How can a small helical protein grip a surface where greasy side chains lie among polar groups? The target, an archaeal Holliday junction resolvase family protein, offers hydrophobic strands and a helix bordered by loops and acidic residues. A partner has to cover the nonpolar parts without stranding polar groups away from water.

Target sequence: MSKNKNYKRGRELEYRIKKELTNAGFFGATRSAGSHGVFDVVAVAPLSYVLFVQAKRTKEKLNPETAYKEDLEKCRELAKVLPRETQLELWVWTDHKGWTDKLVIKQAGELYNKGVDAR

Starting binder, a 91-residue minibinder: MREILDEIIEALEERRPPYADDFIELLEEFRKQAERLEELEDREEFDSYAFGVYILIRIIEAILGDPELAERLRRKMQEIEEELERRLRER

Predicted starting complex, target first:
């Protein structure tokens, strides 16, 4: 273990997202470089949209709208400058439960939780 | 198609708009796929990649505020599409 365990676990989550999106037919899935990027994964849904995903990890299930309020606000600000053929999502991995939340941030600022229960 | 992505990357590096580094990383990944795109013989797969490139051009237009660059890049993309159609007709 050359770095701390949290850094390595964060990169593992990004690779899980890339694998899931690749299996769903997305192209060009890539993670952002460094620890300072806004997006964790970006990919192209062919003939549909460009997807930006921010990933979060938690030990216990939280209410994502309150727990990640600041991150969601940053996504809303970015959504204002992106074209309609884009989609911003915030995915939450809960330890021992998997993806418990996949929030879609609409360009009008509305949130829609796709609610993936992987238990 | 690599030339298109190189121009976008160069503009982002020079002008450094908000989120420039994040978009450069995205475009570098798409650039790796550009060689594969030029080898495609399947029009549906090419159209899927091309759609992504057109959306990226629109994103960059908005971020850079540069409609002239965006229009030039769209024309280059149209030229690539026309060349592919010509090759497919000849096969």
């Amino acid at each position: 273990m050359s770095k701390n365990k949290n850094y390595k676990r964060g990169r593992e989550l990004e690779y899980r997202i890339k694998k899931e999106l690749t299996n769903a037919g997305f192209f060009g899935a890539t993670r952002s470089a460094g620890s300072h990027g806004v997006f964790d994964v970006v990919a192209v849904a062919p003939l549909s949209y460009v997807l930006f995903v921010q990933a979060k990890r938690t030990k216990e299930k939280l209410n994502p709208e309150t727990a990640y309020k600041e991150d969601l606000e940053k996504c809303r600000e970015l959504a204002k400058v992106l074209p309609r053929e884009t989609q911003l999502e915030l995915w939450v991995w809960t330890d021992h439960k998997g993806w418990t939340d996949k929030l879609v941030i609409k360009q009008a600022g509305e949130l829609y939780n796709k609610g993936v229960d992987a238990r | 198609m690599r030339e298109i992505l190189d121009e976008i990357i160069e503009a982002l590096e020079e002008r450094r708009p908000p989120y420039a580094d994040d978009f450069i990383e995205l475009l570098e990944e798409f650039r790796k796929q550009a060689e594969r795109l030029e080898e495609l013989e399947d029009r549906e797969e090419f159209d899927s990649y091309a759609f992504g490139v057109y959306i990226l051009i629109r994103i960059i237009e908005a971020i850079l505020g540069d409609p002239e660059l965006a229009e030039r890049l769209r024309r280059k993309m149209q030229e690539i599409e026309e060349e592919l159609e010509r090759r497919l007709r000849e096969r």

Nothing here is measured: every structure and outcome comes from a computer model. Each mutant is compared with the baseline, the best design so far.

Suppose S48N and R58K were introduced into the binder. What would happen to its binding?

Prediction: It would likely improve, and both mutations enter the baseline. On binder helix 3, N48 still rests against target F27 but loses P46. K58, like the arginine, lies against target P83 and forms a salt bridge with E85. These contacts do not explain the gain.

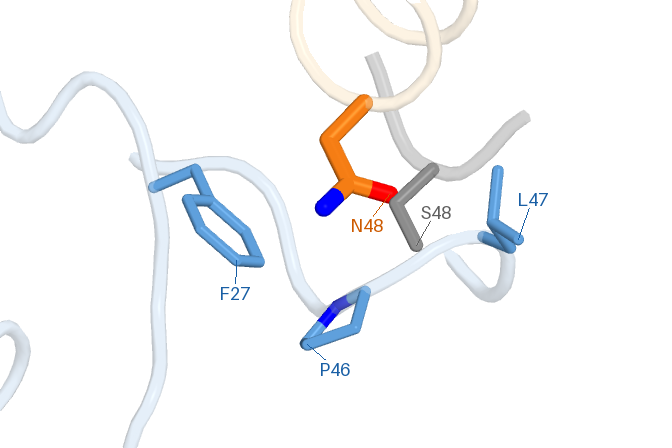
S48N near target F27, P46 and L47, with the old side chain gray, the new one orange and target residues blue. Dashes in these pictures mark polar contacts in a single prediction; some don't hold up in repeat predictions, and the text doesn't count them.

Does L26K with N48Y improve complementarity at the interface?

Prediction: No, binding worsens sharply, and the mutant cannot be placed reliably. L26, on binder helix 2, lies against target S32, F39 and V42, while N48 meets F27. A charge in the leucine's largely greasy niche is plausibly costly, though the bulky tyrosine may contribute.

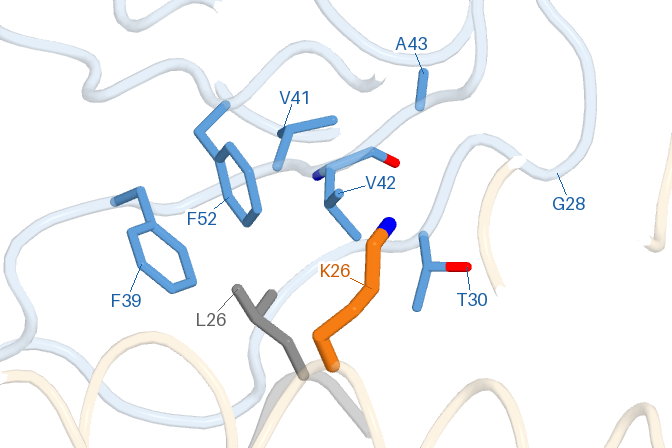
L26K laid onto the baseline pose, near target T30, F39 and V42.

Summarise the binding consequence of the D47S, K58Y, I59S variant.

Prediction: Reduced binding, with an uncertain pose. Binder D47 only grazes target L47, but K58 pairs with E85, and I59 nestles among F52, L82, P83 and T86. Removing both a positive charge and a hydrophobic side chain could account for the decline.

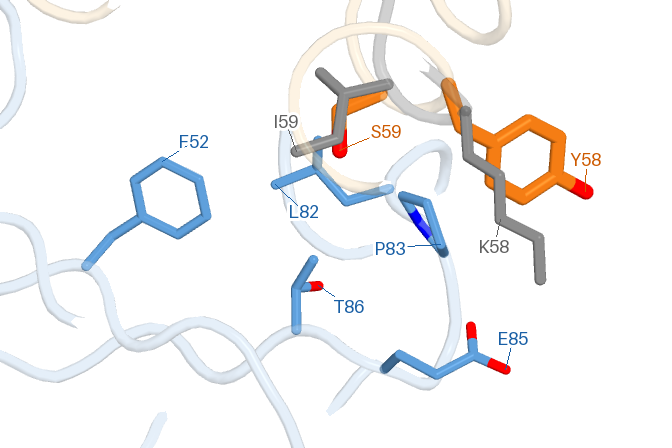
I59S and K58Y near target F52, L82, P83 and E85.

What's the binding outcome of F51L?

Prediction: A large reduction, with no dependable binding arrangement. From helix 3, binder F51 spreads across target V44, L47, S48 and Y49. Leucine is hydrophobic too, so the ring's size and flat face probably matter.

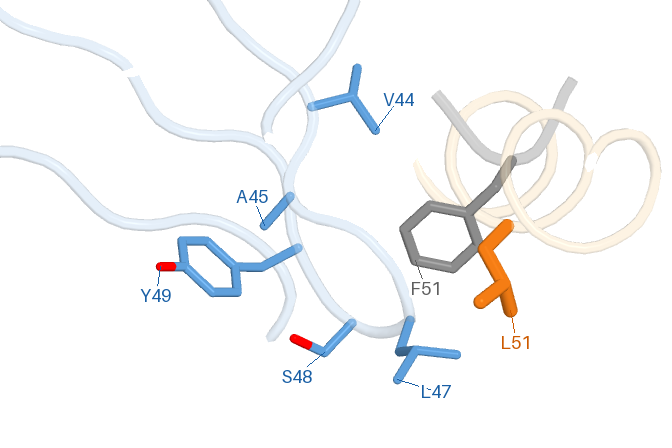
F51L beside target V44, L47, S48 and Y49.

What's the effect of F30N with D47G on binding?

Prediction: Neutral, so the baseline stays. Binder F30 only brushes target G28 and T30, and N30 makes no lasting contact. G47 skims target L47 as the aspartate did. Binder L26 loses target S32, and Q33 its hydrogen bond to T30, at little apparent cost.

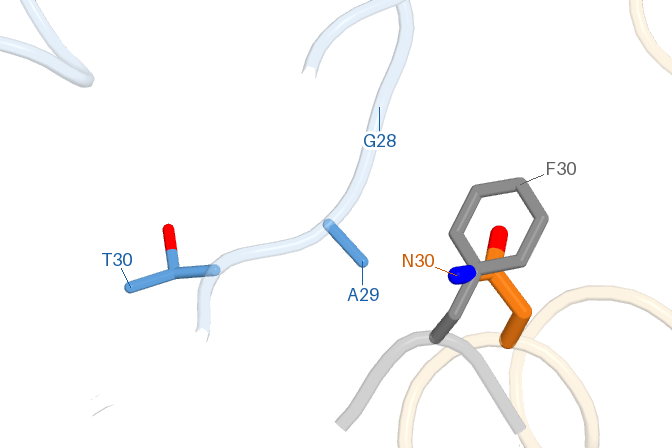
F30N near target G28, A29 and T30.

Suppose F23Y were introduced into the binder. What would happen to its binding?

Prediction: It would probably weaken, and its placement becomes doubtful. F23, on binder helix 2, sits in a pocket formed by target F39, F52 and L78. Tyrosine adds a hydroxyl, for which these nonpolar side chains offer no partner.

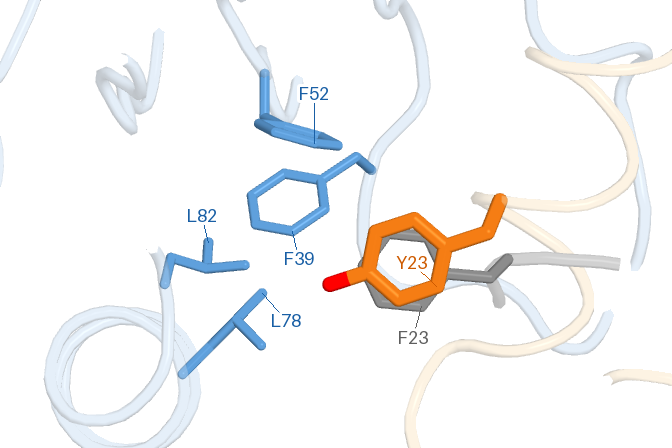
F23Y among target F39, F52, L78 and L82.

Does F23R improve complementarity with the target?

Prediction: No, binding worsens greatly, and no trustworthy pose emerges. Arginine replaces the ring that meets target F39, F52 and L78 with a flexible, charged chain, which is probably expensive to bury there.

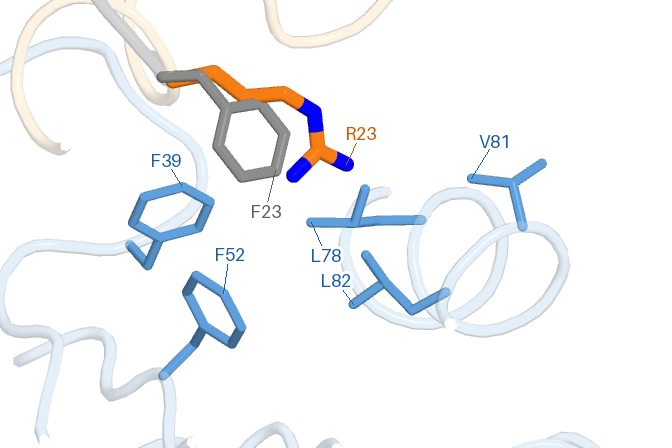
F23R laid onto the baseline pose, near target F39, F52 and L78.

Summarise the binding consequence of the F23Y, F30G, F51L variant.

Prediction: Greatly reduced binding, again without a reliable pose. The mutant alters the binder rings facing both the target's F39 pocket and its V44 patch. F23Y and F51L are each unfavorable alone, so the loss of F30's light touch on G28 and T30 need not be involved.

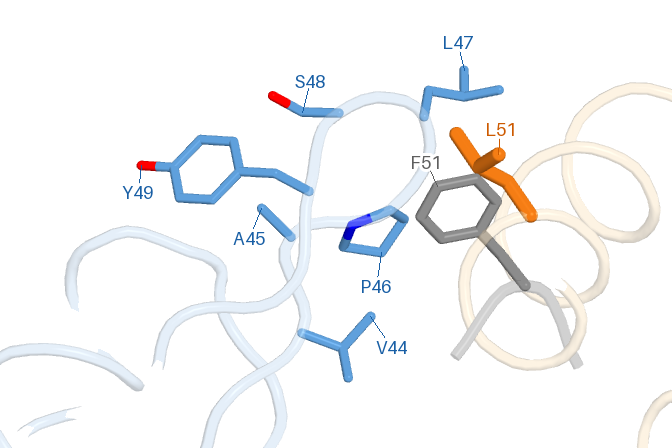
F51L near target V44, L47, S48 and Y49.

What's the binding outcome of Y19F?

Prediction: An improvement, which joins the baseline. In a binder loop, Y19 contacts target V38 and L78 and hydrogen-bonds to the L78 backbone. F19 gives up that bond, keeps both neighbors and adds E77, suggesting that a plain ring fits better. Binder N48 gains a hydrogen bond to the target L47 backbone and I63 reaches V81, while L26 loses S32 and I59 loses T86.

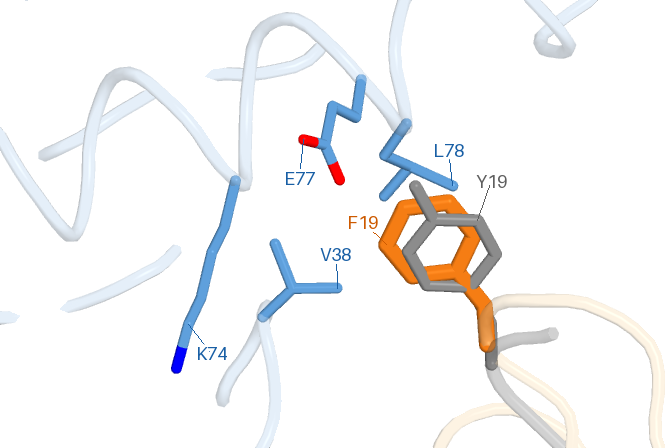
Y19F beside target V38, K74, E77 and L78.

What's the effect of F30W, L40A and I55V on binding?

Prediction: Positive, and all three carry forward. Binder W30 lightly touches target G28 and T30, where phenylalanine brushed T30. V55 keeps isoleucine's contacts with target V50 and E85, and loop position 40 stays clear. Binder E44, N48 and F51 gain contacts with target F27, L47 and E85, respectively. Helix 3 may be better seated, but no single mutation can be credited.

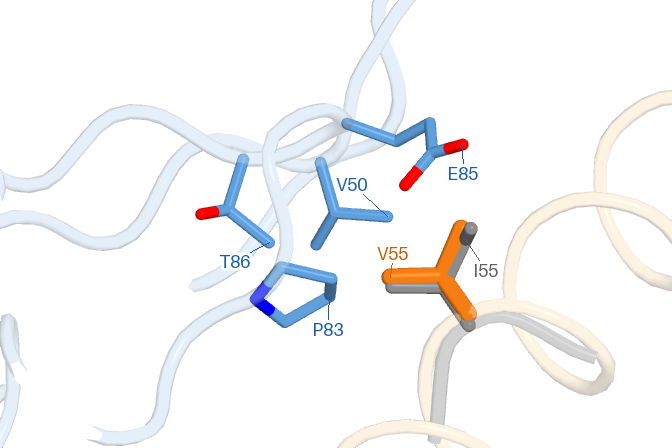
I55V near target V50, P83, E85 and T86.

Suppose F23W and Q33A were introduced into the binder. What would happen to its binding?

Prediction: It would probably weaken. Binder W23 still meets target F39, F52 and L78, but A33 cannot make glutamine's hydrogen bond to T30. Binder E44 loses target F27 and N48 loses L47, although Y49 picks up F27. The larger ring may shift the binder, or the missing bond may matter.

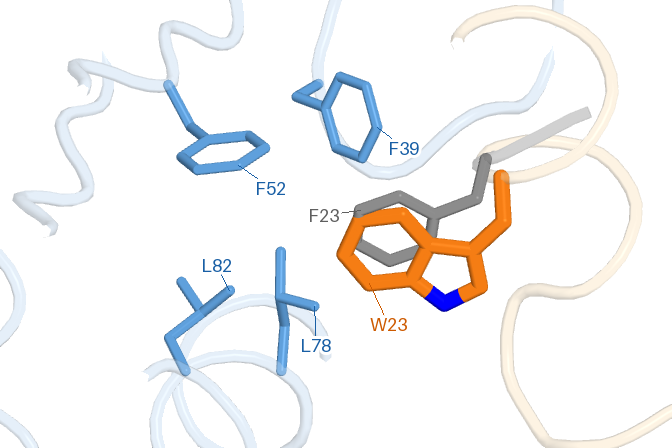
F23W among target F39, F52, L78 and L82.

Does the L26I, E44L, G52A mutant improve complementarity?

Prediction: No, binding is essentially unchanged, and the baseline stands. Binder I26 keeps leucine's contacts with target T30, F39 and V42 and adds S32. Position 44 trades target F27 for a glancing touch on L47, and A52, like glycine, skims V44 and V50. The changes may be harmless or may offset one another.

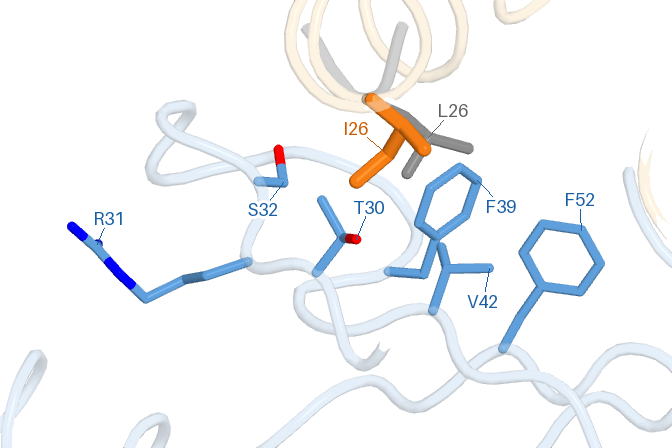
L26I near target T30, S32, F39 and V42.

Summarise the binding consequence of the F23L variant.

Prediction: Greatly reduced binding. Binder L23 retains target F52 but no longer reaches F39 or L78. Binder L26 and W30 gain contacts, yet F19 loses target E77, D22 loses F39 and I63 loses V81. Taken with the other mutants here, this suggests a pocket that needs both the shape and the nonpolar character of phenylalanine.

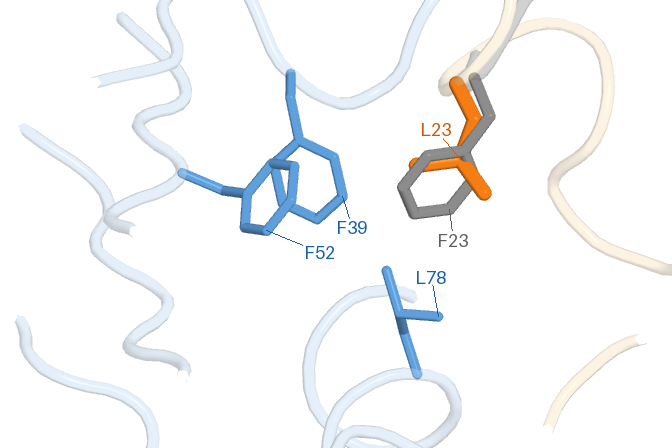
F23L beside target F39, F52 and L78.

What's the binding outcome of E35D with E39A?

Prediction: An improvement, and both enter the baseline. Neither helix 2 position holds a contact with the target before or after, though binder W30 now reaches target V44. Any benefit is presumably indirect, and the contacts leave its cause unclear.

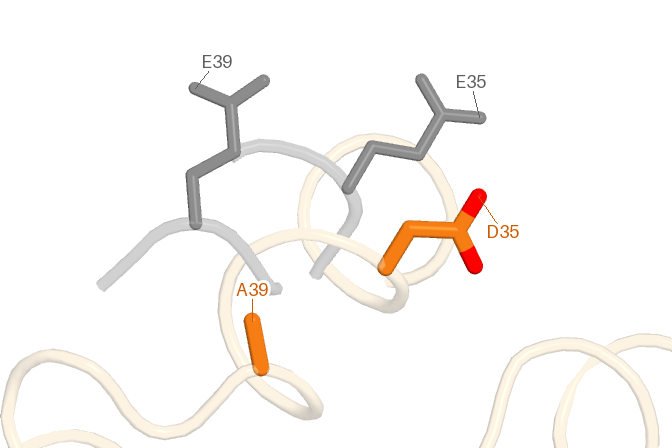
E35D and E39A, with no target residue close enough to be drawn.

What's the effect of P18K, Q33L and Y49N on binding?

Prediction: Negative, and strongly so. Binder K18 makes a salt bridge with target E77, where proline had no lasting contact. Positions 33 and 49 remain disengaged. However, binder D22 loses target V38, L26 loses F39 and E44 loses F27, so the new charge pair comes with looser packing elsewhere.

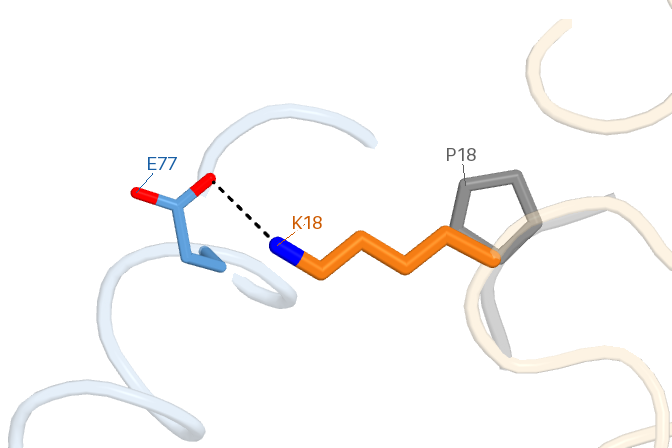
P18K beside target E77.

Suppose E29N and E45P were introduced into the binder. What would happen to its binding?

Prediction: It would probably weaken a great deal. Binder N29 keeps target T30 and adds a hydrogen bond to the R31 backbone, Q33 bonds to T30, and P45 retains F27. But binder W30 loses target V44, E44 loses F27, and N48 loses its bond to L47. Proline lacks a backbone NH and may distort helix 3, although it is not tested alone.

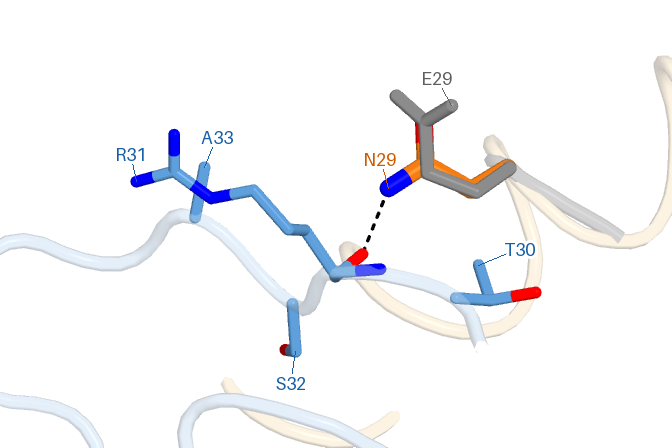
E29N near target T30, R31, S32 and A33.

Does P18K with Q33L improve complementarity?

Prediction: No, binding worsens sharply, even with binder Y49 retained and now touching target F27. K18 again pairs with target E77, and L33 stays clear. Binder D22 loses target V38, E44 loses F27, and N48 loses its bond to L47. Proline may brace the loop carrying F19, but Q33L could equally be responsible.

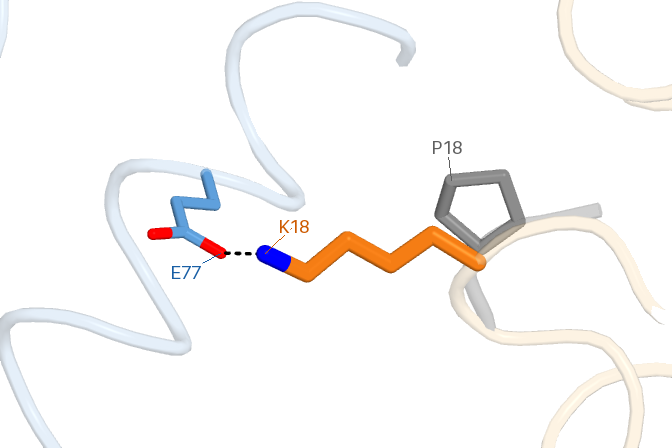
P18K next to target E77.

The best design overall carries Y19F, F30W, E35D, E39A, L40A, S48N, I55V and R58K. It is predicted to bind far better than the start, with a confidently modelled interface.

Final binder: MREILDEIIEALEERRPPFADDFIELLEEWRKQADRLEAAEDREEFDNYAFGVYVLIKIIEAILGDPELAERLRRKMQEIEEELERRLRER

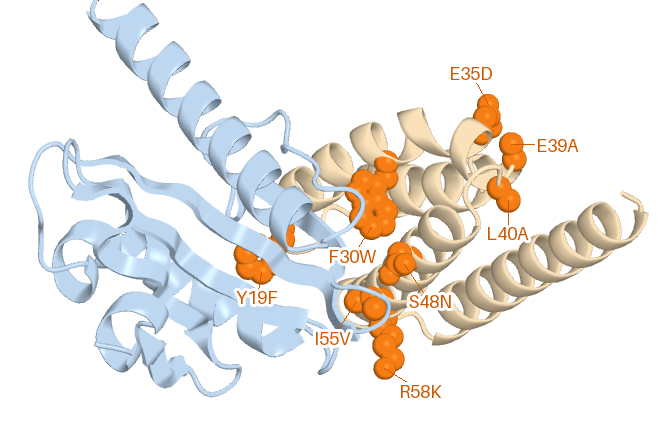
The final complex, with the target pale blue, the binder pale orange and side chains that differ from the start as orange spheres.

What does this target want from a binder? The predictions favor phenylalanine at binder position 23 for target F39, F52 and L78, at 51 for V44 and L47 through Y49, and at 19 for V38, E77 and L78. Aliphatic side chains complete the cover: binder L26 on target F39 and V42, V55 on V50, I59 on F52, L82 and P83, and I63 on V81.

Around these, the favored design pairs binder K58 with target E85. Binder D22 and N48 hydrogen-bond to the target backbone at V38 and L47, E25 to S32 and G34, and W30 to T30.

The predictions argue against replacing F23 or shrinking F51. Less certainly, since these mutations come in groups, they disfavor a charge at binder position 26, losing K58 and I59, proline at 45, and P18K with Q33L. An extra salt bridge or hydrogen bond is no assurance of better predicted binding when the surrounding packing slips.